Engineer: The target is a DUF2325 domain-containing protein from Lactobacillus's relative Lentilactobacillus: MTESHTNHSTNGRKNDGKTKLFKPTMDYDLSGKKVLMAGYGDHKAVAEQVVDAHNVDELCLYDEKTRGKGIQTNLNKAIKHADVVLVMLNSISHNTANQAISIAREQKKLVAATNVNSPLAIEQAISRALNHQPIYVPSHHVVE

The starting nanobody, numbered sequentially, is: EVQLVESGGGLVQAGGSLRLSCVASGITSPIIVWAWYRQPPGNERDWVATILLQFGEYADSVKGRFTVSRDNAKNTLYLQMNSLEPEDTATYYCWDDDNGIWGQGTLVTVSS

Modelled complex:
């Protein structure tokens, strides 16, 4: 058995009526999906809110510079385990981001990237991956 | 101050090829997201292609004909345009998505 806080931390998705911090703005479901956050910085809690609101099976973390519980240290294995790879461009080196996208495409995983760490940006990036849309949408975009 | 300067535009016959360049100056690190847009005469500016790091993505109208690439040692973004059609006639603009900066544009005219 892990430490006693682990049931709440491990099951930090318990609905005690007061922990619903993010309201989905999009109607997709991550049941049966594992999401990898490649590069996490201090954005883990934000990503958890978004993917938990969409019923994810597991949120995995990869970071090249930080060690800790739940942080994968082998990028290839981390991507192999995941269904969706979310690349956090401001929290990972360019070289590692290139590797993550290359490995994800080689393994035929869904992949998206964002340089904005808001819950909405993360939700939208995952939606792009699920819908096989461009990995990144430029901020200046004229649509007809 | 970041500046983008496009070059390589010109007059080309249908079926021909051109390679556009966009040189960035005043940057302190390689641009993460660069893009090409184009503005046909009398029309709005349309997205053409984006390069995220080394990965290119394309508008449907140019897939298979255009290739975006970059050379970070030269701070340069490229657009290789093959099998050009008259509908590709436009002023082509470089967009630095990191800094929100446009280049001045380079005119491409494709004659039938």
């Amino acid at each position: 058995m892990t430490e006693s806080h682990t049931n709440h931390s491990t099951n930090g998705r318990k609905n005690d009526g007061k922990t619903k911090l993010f309201k989905p703005t999009m109607d997709y479901d991550l049941s049966g999906k594992k999401v990898l956050m490649a590069g996490y910085g201090d954005h883990k809690a934000v990503a958890e809110q978004v993917v938990d609101a969409h019923n994810v099976d597991e949120l995995c973390l990869y970071d090249e510079k930080t060690r800790g519980k739940g942080i994968q240290t082998n990028l290839n294995k981390a991507i192999k385990h995941a269904d969706v790879v979310l690349v956090m461009l401001n929290s990972i080196s360019h070289n590692t981001a290139n590797q993550a996208i290359s490995i994800a495409r080689e393994q035929k995983k869904l992949v998206a990237a964002t340089n904005v760490n808001s819950p909405l940006a993360i939700e939208q990036a995952i939606s792009r991956a699920l819908n096989h849309q461009p990995i990144y949408v430029p901020s200046h975009h004229v649509v007809e | 101050e970041v500046q983008l300067v496009e070059s390589g535009g010109g007059l080309v016959q249908a079926g021909g090829s051109l390679r556009l360049s966009c040189v960035a100056s005043g940057i302190t690190s390689p641009i993460i997201v660069w893009a090409w847009y184009r503005q046909p005469p009398g029309n709005e500016r349309d997205w053409v292609a984006t390069i995220l790091l080394q990965f290119g993505e394309y508008a449907d109208s140019v897939k298979g004909r255009f290739t975006v690439s970059r050379d970070n040692a030269k701070n340069t973004l490229y657009l290789q345009m093959n099998s050009l059609e008259p509908e590709d006639t436009a002023t082509y603009y470089c967009w630095d998505d990191d800094n929100g900066i446009w280049g001045q544009g380079t005119l491409v005219t494709v004659s039938s």

Analyst: All structures and binding outcomes here are computational predictions, not assay measurements.

Engineer: What does p.Ile32Gln/p.Val33Phe/p.Trp95Asn do? In CDR1, Ile32 touches target His94 and Val33 touches target Tyr136, while CDR3's Trp95 grazes target Pro138 and Ser139.

Analyst: It is predicted to weaken binding greatly, leaving no reliable pose. Phenylalanine may crowd target Tyr136, but the other substitutions could also be responsible.

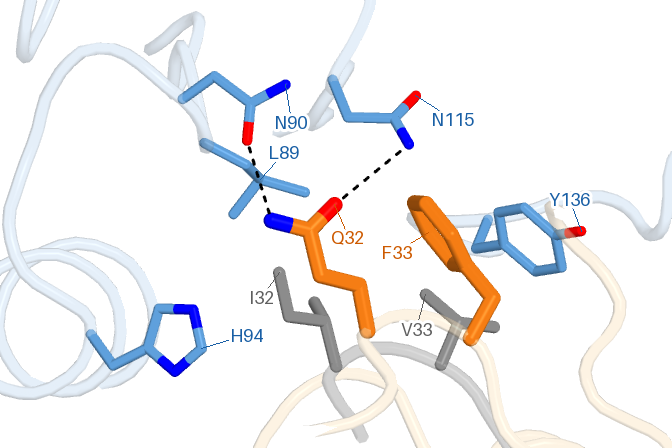
Binder p.Ile32Gln/p.Val33Phe near target His94 and Tyr136, with old side chains gray, new ones orange and target residues blue. Each close-up shows one of several predicted models, with close polar atoms joined by dashes; some don't hold up in repeat predictions, and the text doesn't count them.

Engineer: And p.Leu53Phe/p.Glu57Ser, in CDR2? Leu53 meets the target's helical His94, Ala97 and Asn98. Glu57 salt-bridges target Arg105, touches Pro134 and hydrogen-bonds to Ile135's backbone.

Analyst: Predicted binding strengthens greatly, making this the incumbent. Phe53 adds target Leu89 and Ile101, and binder Leu52 also reaches Ile101. Ser57 keeps only target Pro134. The ring probably fills a hydrophobic patch better, and the salt bridge appears dispensable.

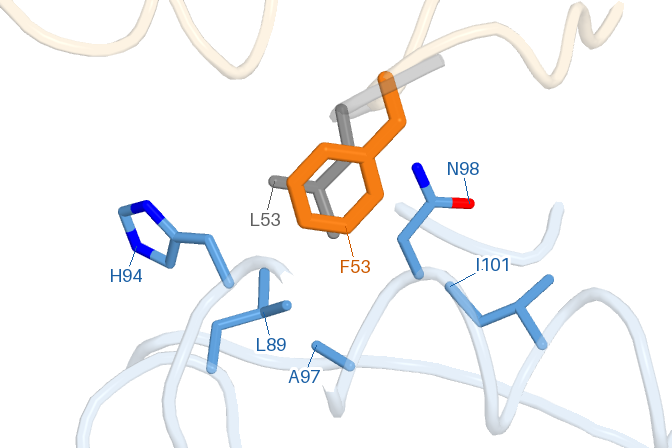
Binder p.Leu53Phe among target Leu89, His94, Ala97, Asn98 and Ile101.

Engineer: What about p.Ala35Gly/p.Ser57Ile? CDR1's Ala35 brushes target Pro138, and Ser57 rests on target Pro134.

Analyst: The pair is predicted to weaken binding sharply. Gly35 makes no lasting contact, while Ile57 adds target Ile135 and Tyr136. However, binder Asp97 loses its hydrogen bonds to target Ser139, and binder Tyr37 its bond to target His140's backbone. The added packing may displace this loop.

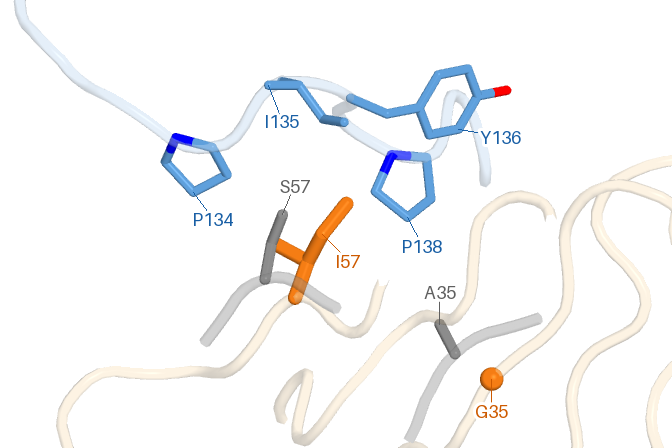
Binder p.Ala35Gly/p.Ser57Ile beside target Pro134, Ile135, Tyr136 and Pro138.

Engineer: How does p.Leu52Met/p.Phe55Leu/p.Asp97Ile fare? In CDR2, Leu52 contacts target Leu89, Ile101, Ile135 and Tyr136, and Phe55 covers target Asn98, Ile101, Ser102, Arg105 and Ile135. CDR3's Asp97 hydrogen-bonds to target Tyr136 and Ser139.

Analyst: Binding is predicted to be far weaker, with no dependable placement. Isoleucine cannot make aspartate's side-chain hydrogen bonds, though altered CDR2 packing may contribute.

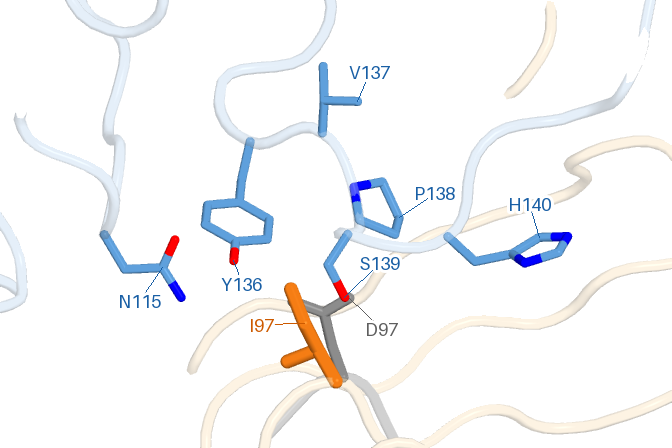
Binder p.Asp97Ile, overlaid on the incumbent's pose, near target Tyr136, Pro138 and Ser139.

Engineer: Consider p.Ile32Val/p.Phe53Tyr. Both old residues touch target His94, with Phe53 extending to Leu89 and Ile101.

Analyst: Predicted binding weakens greatly. Val32 keeps target His94, but Tyr53 loses target Leu89 and binder Leu52 loses target Ile101. A hydroxyl may suit this hydrophobic patch poorly, though the smaller valine could matter too.

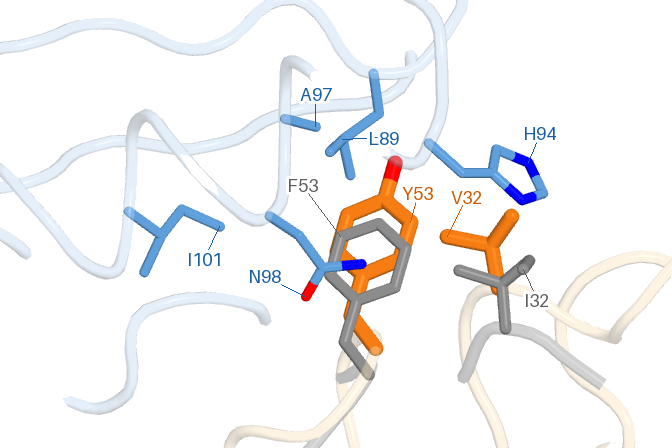
Binder p.Ile32Val/p.Phe53Tyr near target Leu89, His94 and Ile101.

Engineer: And p.Ile32Ser/p.Phe53Gln, at those same contacts around target His94?

Analyst: The models predict much weaker binding and settle on no pose. Both replacements are polar, which probably sacrifices hydrophobic packing against the helix.

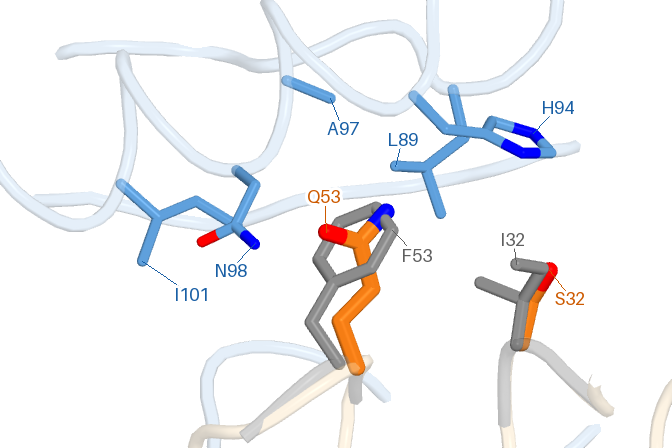
Binder p.Ile32Ser/p.Phe53Gln, overlaid on the incumbent's pose, near target His94 and Ile101.

Engineer: What of p.Pro30Asp/p.Val33Ala, in CDR1? Pro30 has no consistent contact, and Val33 leans on target Tyr136.

Analyst: This is predicted to strengthen binding and becomes the incumbent. Ala33 still touches target Tyr136, Asp30 stays clear, and binder Leu52 loses target Leu89, Ile101 and Ile135. These contacts do not explain the gain.

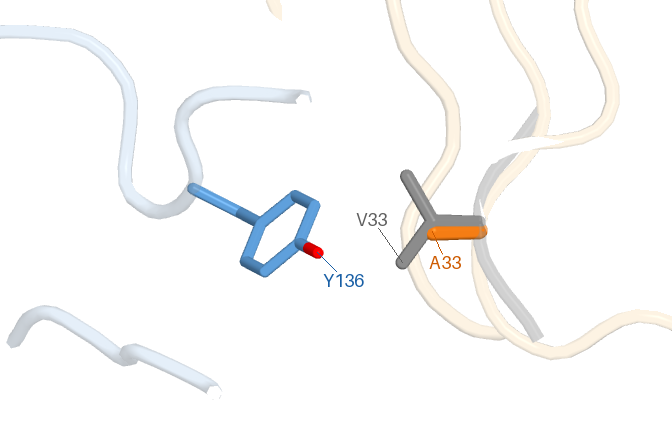
Binder p.Val33Ala beside target Tyr136.

Engineer: Next is p.Phe53Thr/p.Ser57Thr/p.Asp97Tyr. Phe53 lies against the target helix, Ser57 touches target Pro134, and Asp97 bonds to target Tyr136 and Ser139.

Analyst: A large loss of binding is predicted, without a credible pose. Threonine probably covers too little of the helix, and tyrosine may be too bulky for aspartate's place.

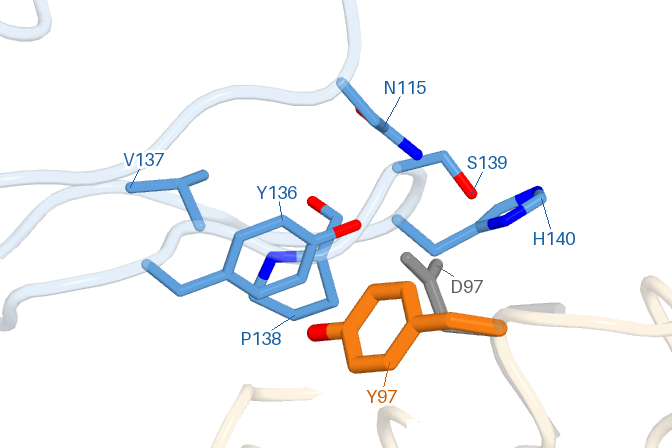
Binder p.Asp97Tyr, overlaid on the incumbent's pose, near target Asn115, Tyr136 and Ser139.

Engineer: Then p.Phe53Gln/p.Asp97Leu, changing that helix contact and those hydrogen bonds while keeping Ser57?

Analyst: It too is predicted to weaken binding greatly, and its placement is uncertain. A polar group enters the hydrophobic site and a hydrophobic group the polar site, so either mismatch might suffice.

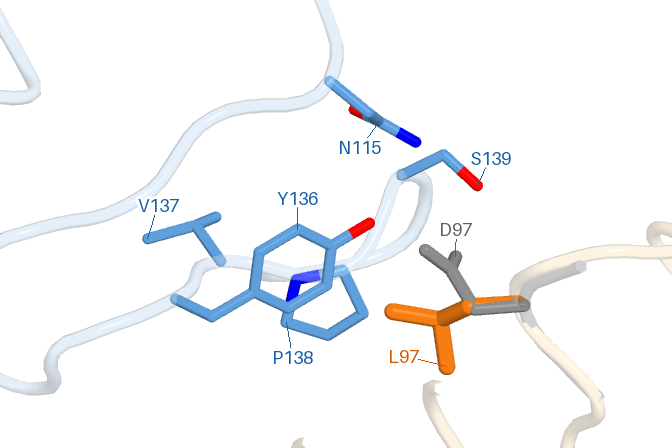
Binder p.Asp97Leu, overlaid on the incumbent's pose, near target Tyr136 and Ser139.

Engineer: How about p.Leu52Phe/p.Phe53His/p.Asp97Ser? Leu52 now touches target Tyr136, while Phe53 and Asp97 hold the target's helix and loop as before.

Analyst: Predicted binding falls steeply, and no trustworthy complex emerges. Histidine is more polar than phenylalanine, serine is shorter than aspartate and uncharged, and Phe52 adds bulk. Any could be the cause.

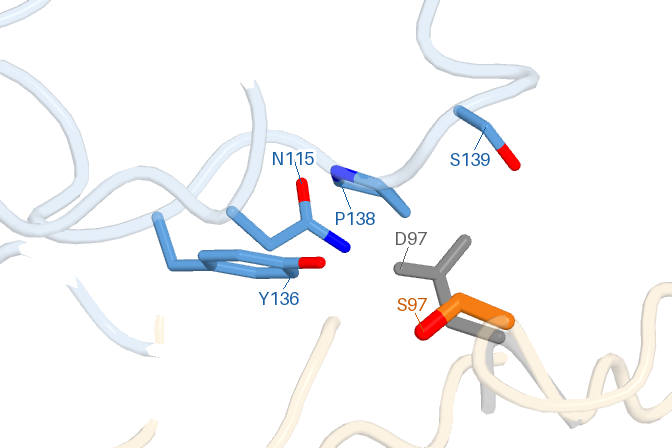
Binder p.Asp97Ser, overlaid on the incumbent's pose, near target Tyr136 and Ser139.

Engineer: What happens with p.Thr50Glu/p.Tyr58Asn, in CDR2? Thr50 sits against target Pro138, and Tyr58 has no persistent contact.

Analyst: The variant is predicted to weaken binding. Glu50 adds target Tyr136 and Asn58 stays clear, but binder Trp47 loses target Pro134. Placing a charge against these rings may be costly.

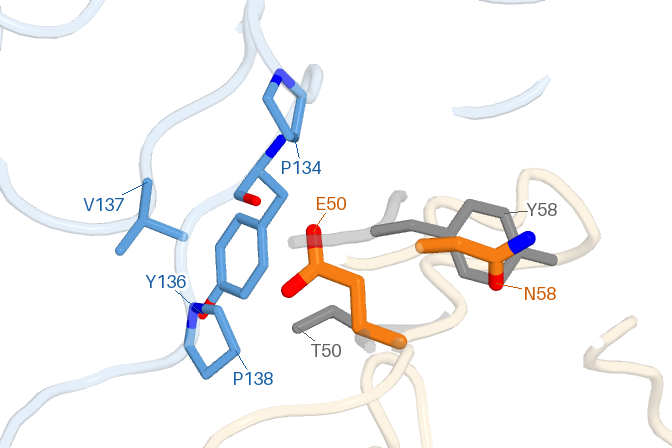
Binder p.Thr50Glu/p.Tyr58Asn near target Pro134, Tyr136 and Pro138.

Engineer: And p.Phe53Tyr/p.Ser57Tyr? Phe53 spans target Leu89 and the helix, and Ser57 meets target Pro134.

Analyst: Much weaker binding is predicted, with the pose unresolved. The hydroxyl at 53 is again a suspect, and a large ring at 57 may crowd the target loop.

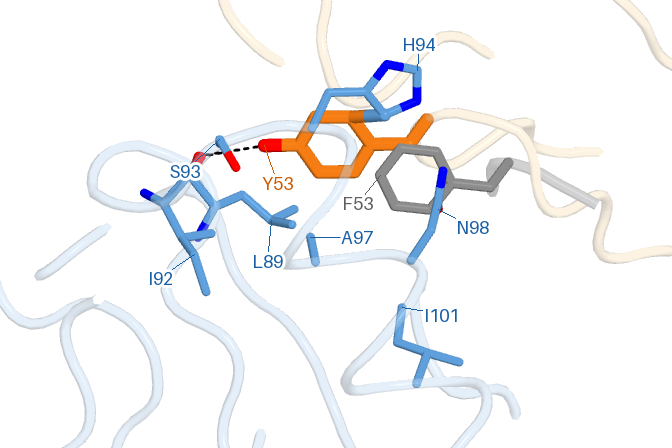
Binder p.Phe53Tyr near target Leu89, His94, Asn98 and Ile101.

Engineer: Take p.Phe53Leu/p.Ser57Asp/p.Asn99Arg. Phe53 and Ser57 have those same contacts, and CDR3's Asn99 has no stable one.

Analyst: Predicted binding weakens. Leu53 loses target Leu89 and Ile101, Asp57 keeps target Pro134, and Arg99 stays clear. At target Asn98, binder Phe55 gains contact but binder Gln54 loses its hydrogen bond. Leucine's smaller reach is a plausible cause.

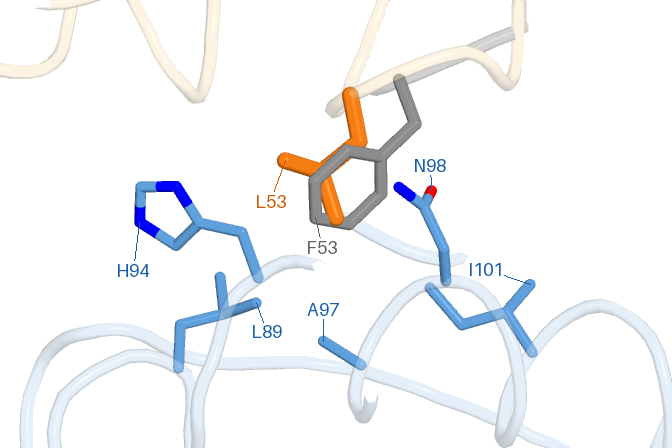
Binder p.Phe53Leu among target Leu89, His94, Ala97, Asn98 and Ile101.

Engineer: What about p.Thr50Val/p.Gly56Pro/p.Trp95Gln? Thr50 contacts target Pro138, CDR2's Gly56 has no regular partner, and Trp95 now rests on target His140.

Analyst: Together they are predicted to strengthen binding, giving a new incumbent. Val50 touches target Tyr136 and Pro138, Pro56 stays clear, and Gln95 only skims target His140. Binder Trp47 gains target Pro138, Leu52 regains target Leu89, and Ser57 hydrogen-bonds to target Tyr136's backbone, although Asp97 stops packing against that tyrosine. Nonpolar valine may suit the rings and proline may stiffen CDR2, but neither effect is isolated.

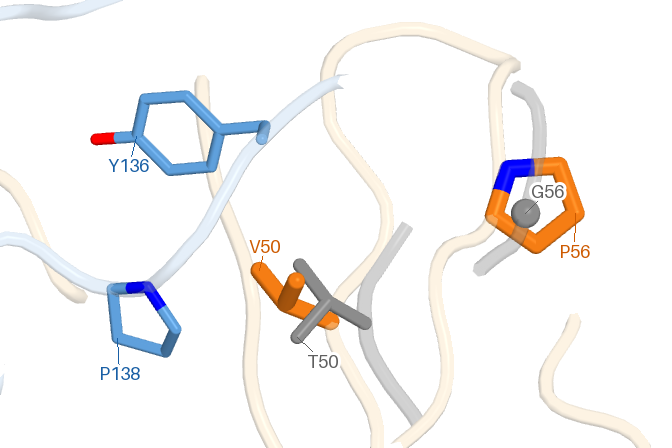
Binder p.Thr50Val/p.Gly56Pro near target Tyr136 and Pro138.

Engineer: How does p.Phe53Arg/p.Asp97Leu compare? Phe53 still covers target Leu89 and the helix, and Asp97 still bonds to target Tyr136 and Ser139.

Analyst: Binding is predicted to weaken greatly, with no convincing pose. Arginine brings charge to a hydrophobic patch, and leucine cannot accept the loop's hydrogen bonds. Both probably hurt.

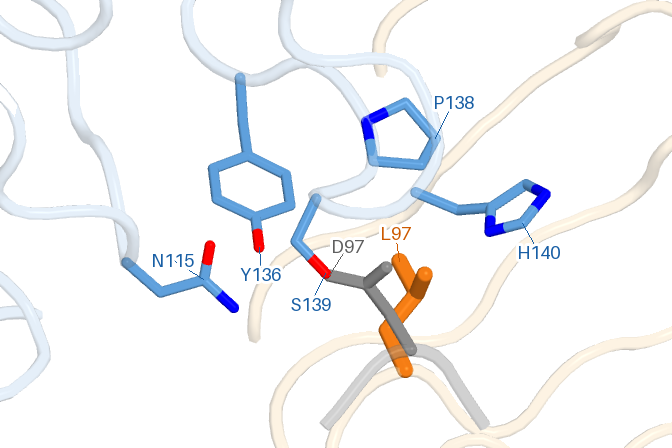
Binder p.Asp97Leu, overlaid on the incumbent's pose, near target Tyr136, Ser139 and His140.

Engineer: And p.Phe53Leu/p.Ser57Asp/p.Gln95Trp? Phe53 reaches target Leu89 and Ile101, Ser57 bonds to target Tyr136's backbone, and Gln95 skims target His140.

Analyst: The prediction is far weaker binding. Trp95 rests against target His140, but Leu53 loses target Leu89 and Ile101, and Asp57 bonds to target Ile135's backbone instead. Binder Gln54 loses its bond to target Asn98, and binder Phe55 trades target Arg105 for Asn98. CDR2 apparently sits less well.

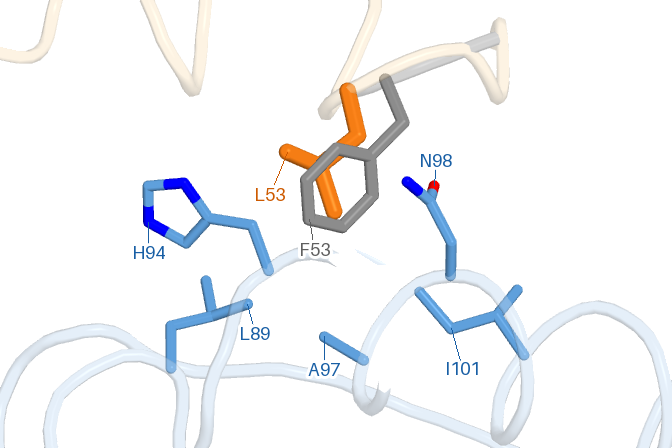
Binder p.Phe53Leu near target Leu89, Asn98 and Ile101.

Engineer: What does p.Leu52Ile/p.Phe53Leu do? Leu52 touches target Leu89 and Tyr136, alongside Phe53 on the helix.

Analyst: It is predicted to weaken binding substantially. Ile52 swaps target Leu89 for Ile135, and Leu53 again misses target Leu89 and Ile101. Binder Ser57 loses its backbone bond, although binder Tyr37 gains one to target His140 and binder Phe55 reaches target Asn98. Losing target Leu89 from both positions probably matters.

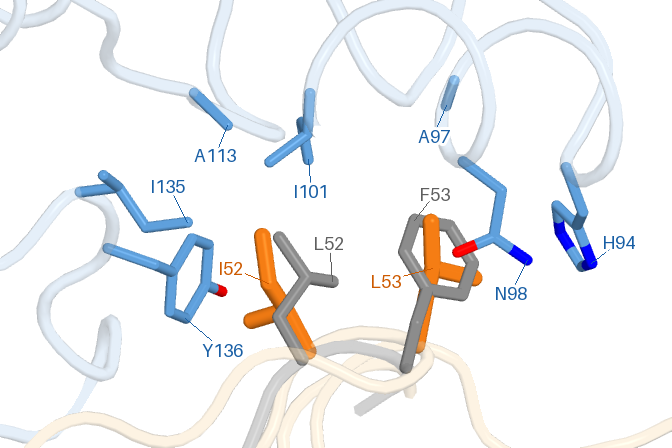
Binder p.Leu52Ile/p.Phe53Leu near target Ile101, Ile135 and Tyr136.

Engineer: Which design is best overall?

Analyst: The incumbent carries p.Pro30Asp/p.Val33Ala/p.Thr50Val/p.Leu53Phe/p.Gly56Pro/p.Glu57Ser/p.Trp95Gln. It has a confidently modelled interface and is predicted to bind far more strongly than the start.

Its sequence is: EVQLVESGGGLVQAGGSLRLSCVASGITSDIIAWAWYRQPPGNERDWVAVILFQFPSYADSVKGRFTVSRDNAKNTLYLQMNSLEPEDTATYYCQDDDNGIWGQGTLVTVSS

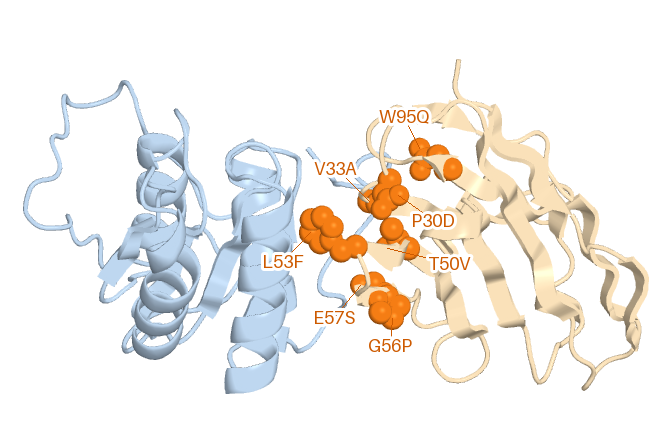
The final complex, with the target pale blue, the binder pale orange and side chains that differ from the start as orange spheres.

Engineer: What does this target want from a binder?

Analyst: The predictions favor covering both its helix and its loop from Pro134 to His141. On the helix side, they favor phenylalanine at binder 53, spanning target Leu89, His94, Ala97, Asn98 and Ile101. Around it, binder Ile32, Leu52 and Phe55 supply hydrophobic packing, and binder Gln54 hydrogen-bonds to target Asn98.

Along the loop, they favor small nonpolar Ala33 and Val50 against target Tyr136, framework Tyr37 and Trp47 against target Pro138, and a small Ser57 bonding to the target backbone. Binder Asp97 hydrogen-bonds to target Tyr136 and Ser139, and binder Asp98 to target Asn115.

They disfavor smaller, polar or charged residues at binder 53, bulk or negative charge at 57, glutamate at 50, and replacing Asp97. Because every variant combines substitutions, each of these preferences remains an inference.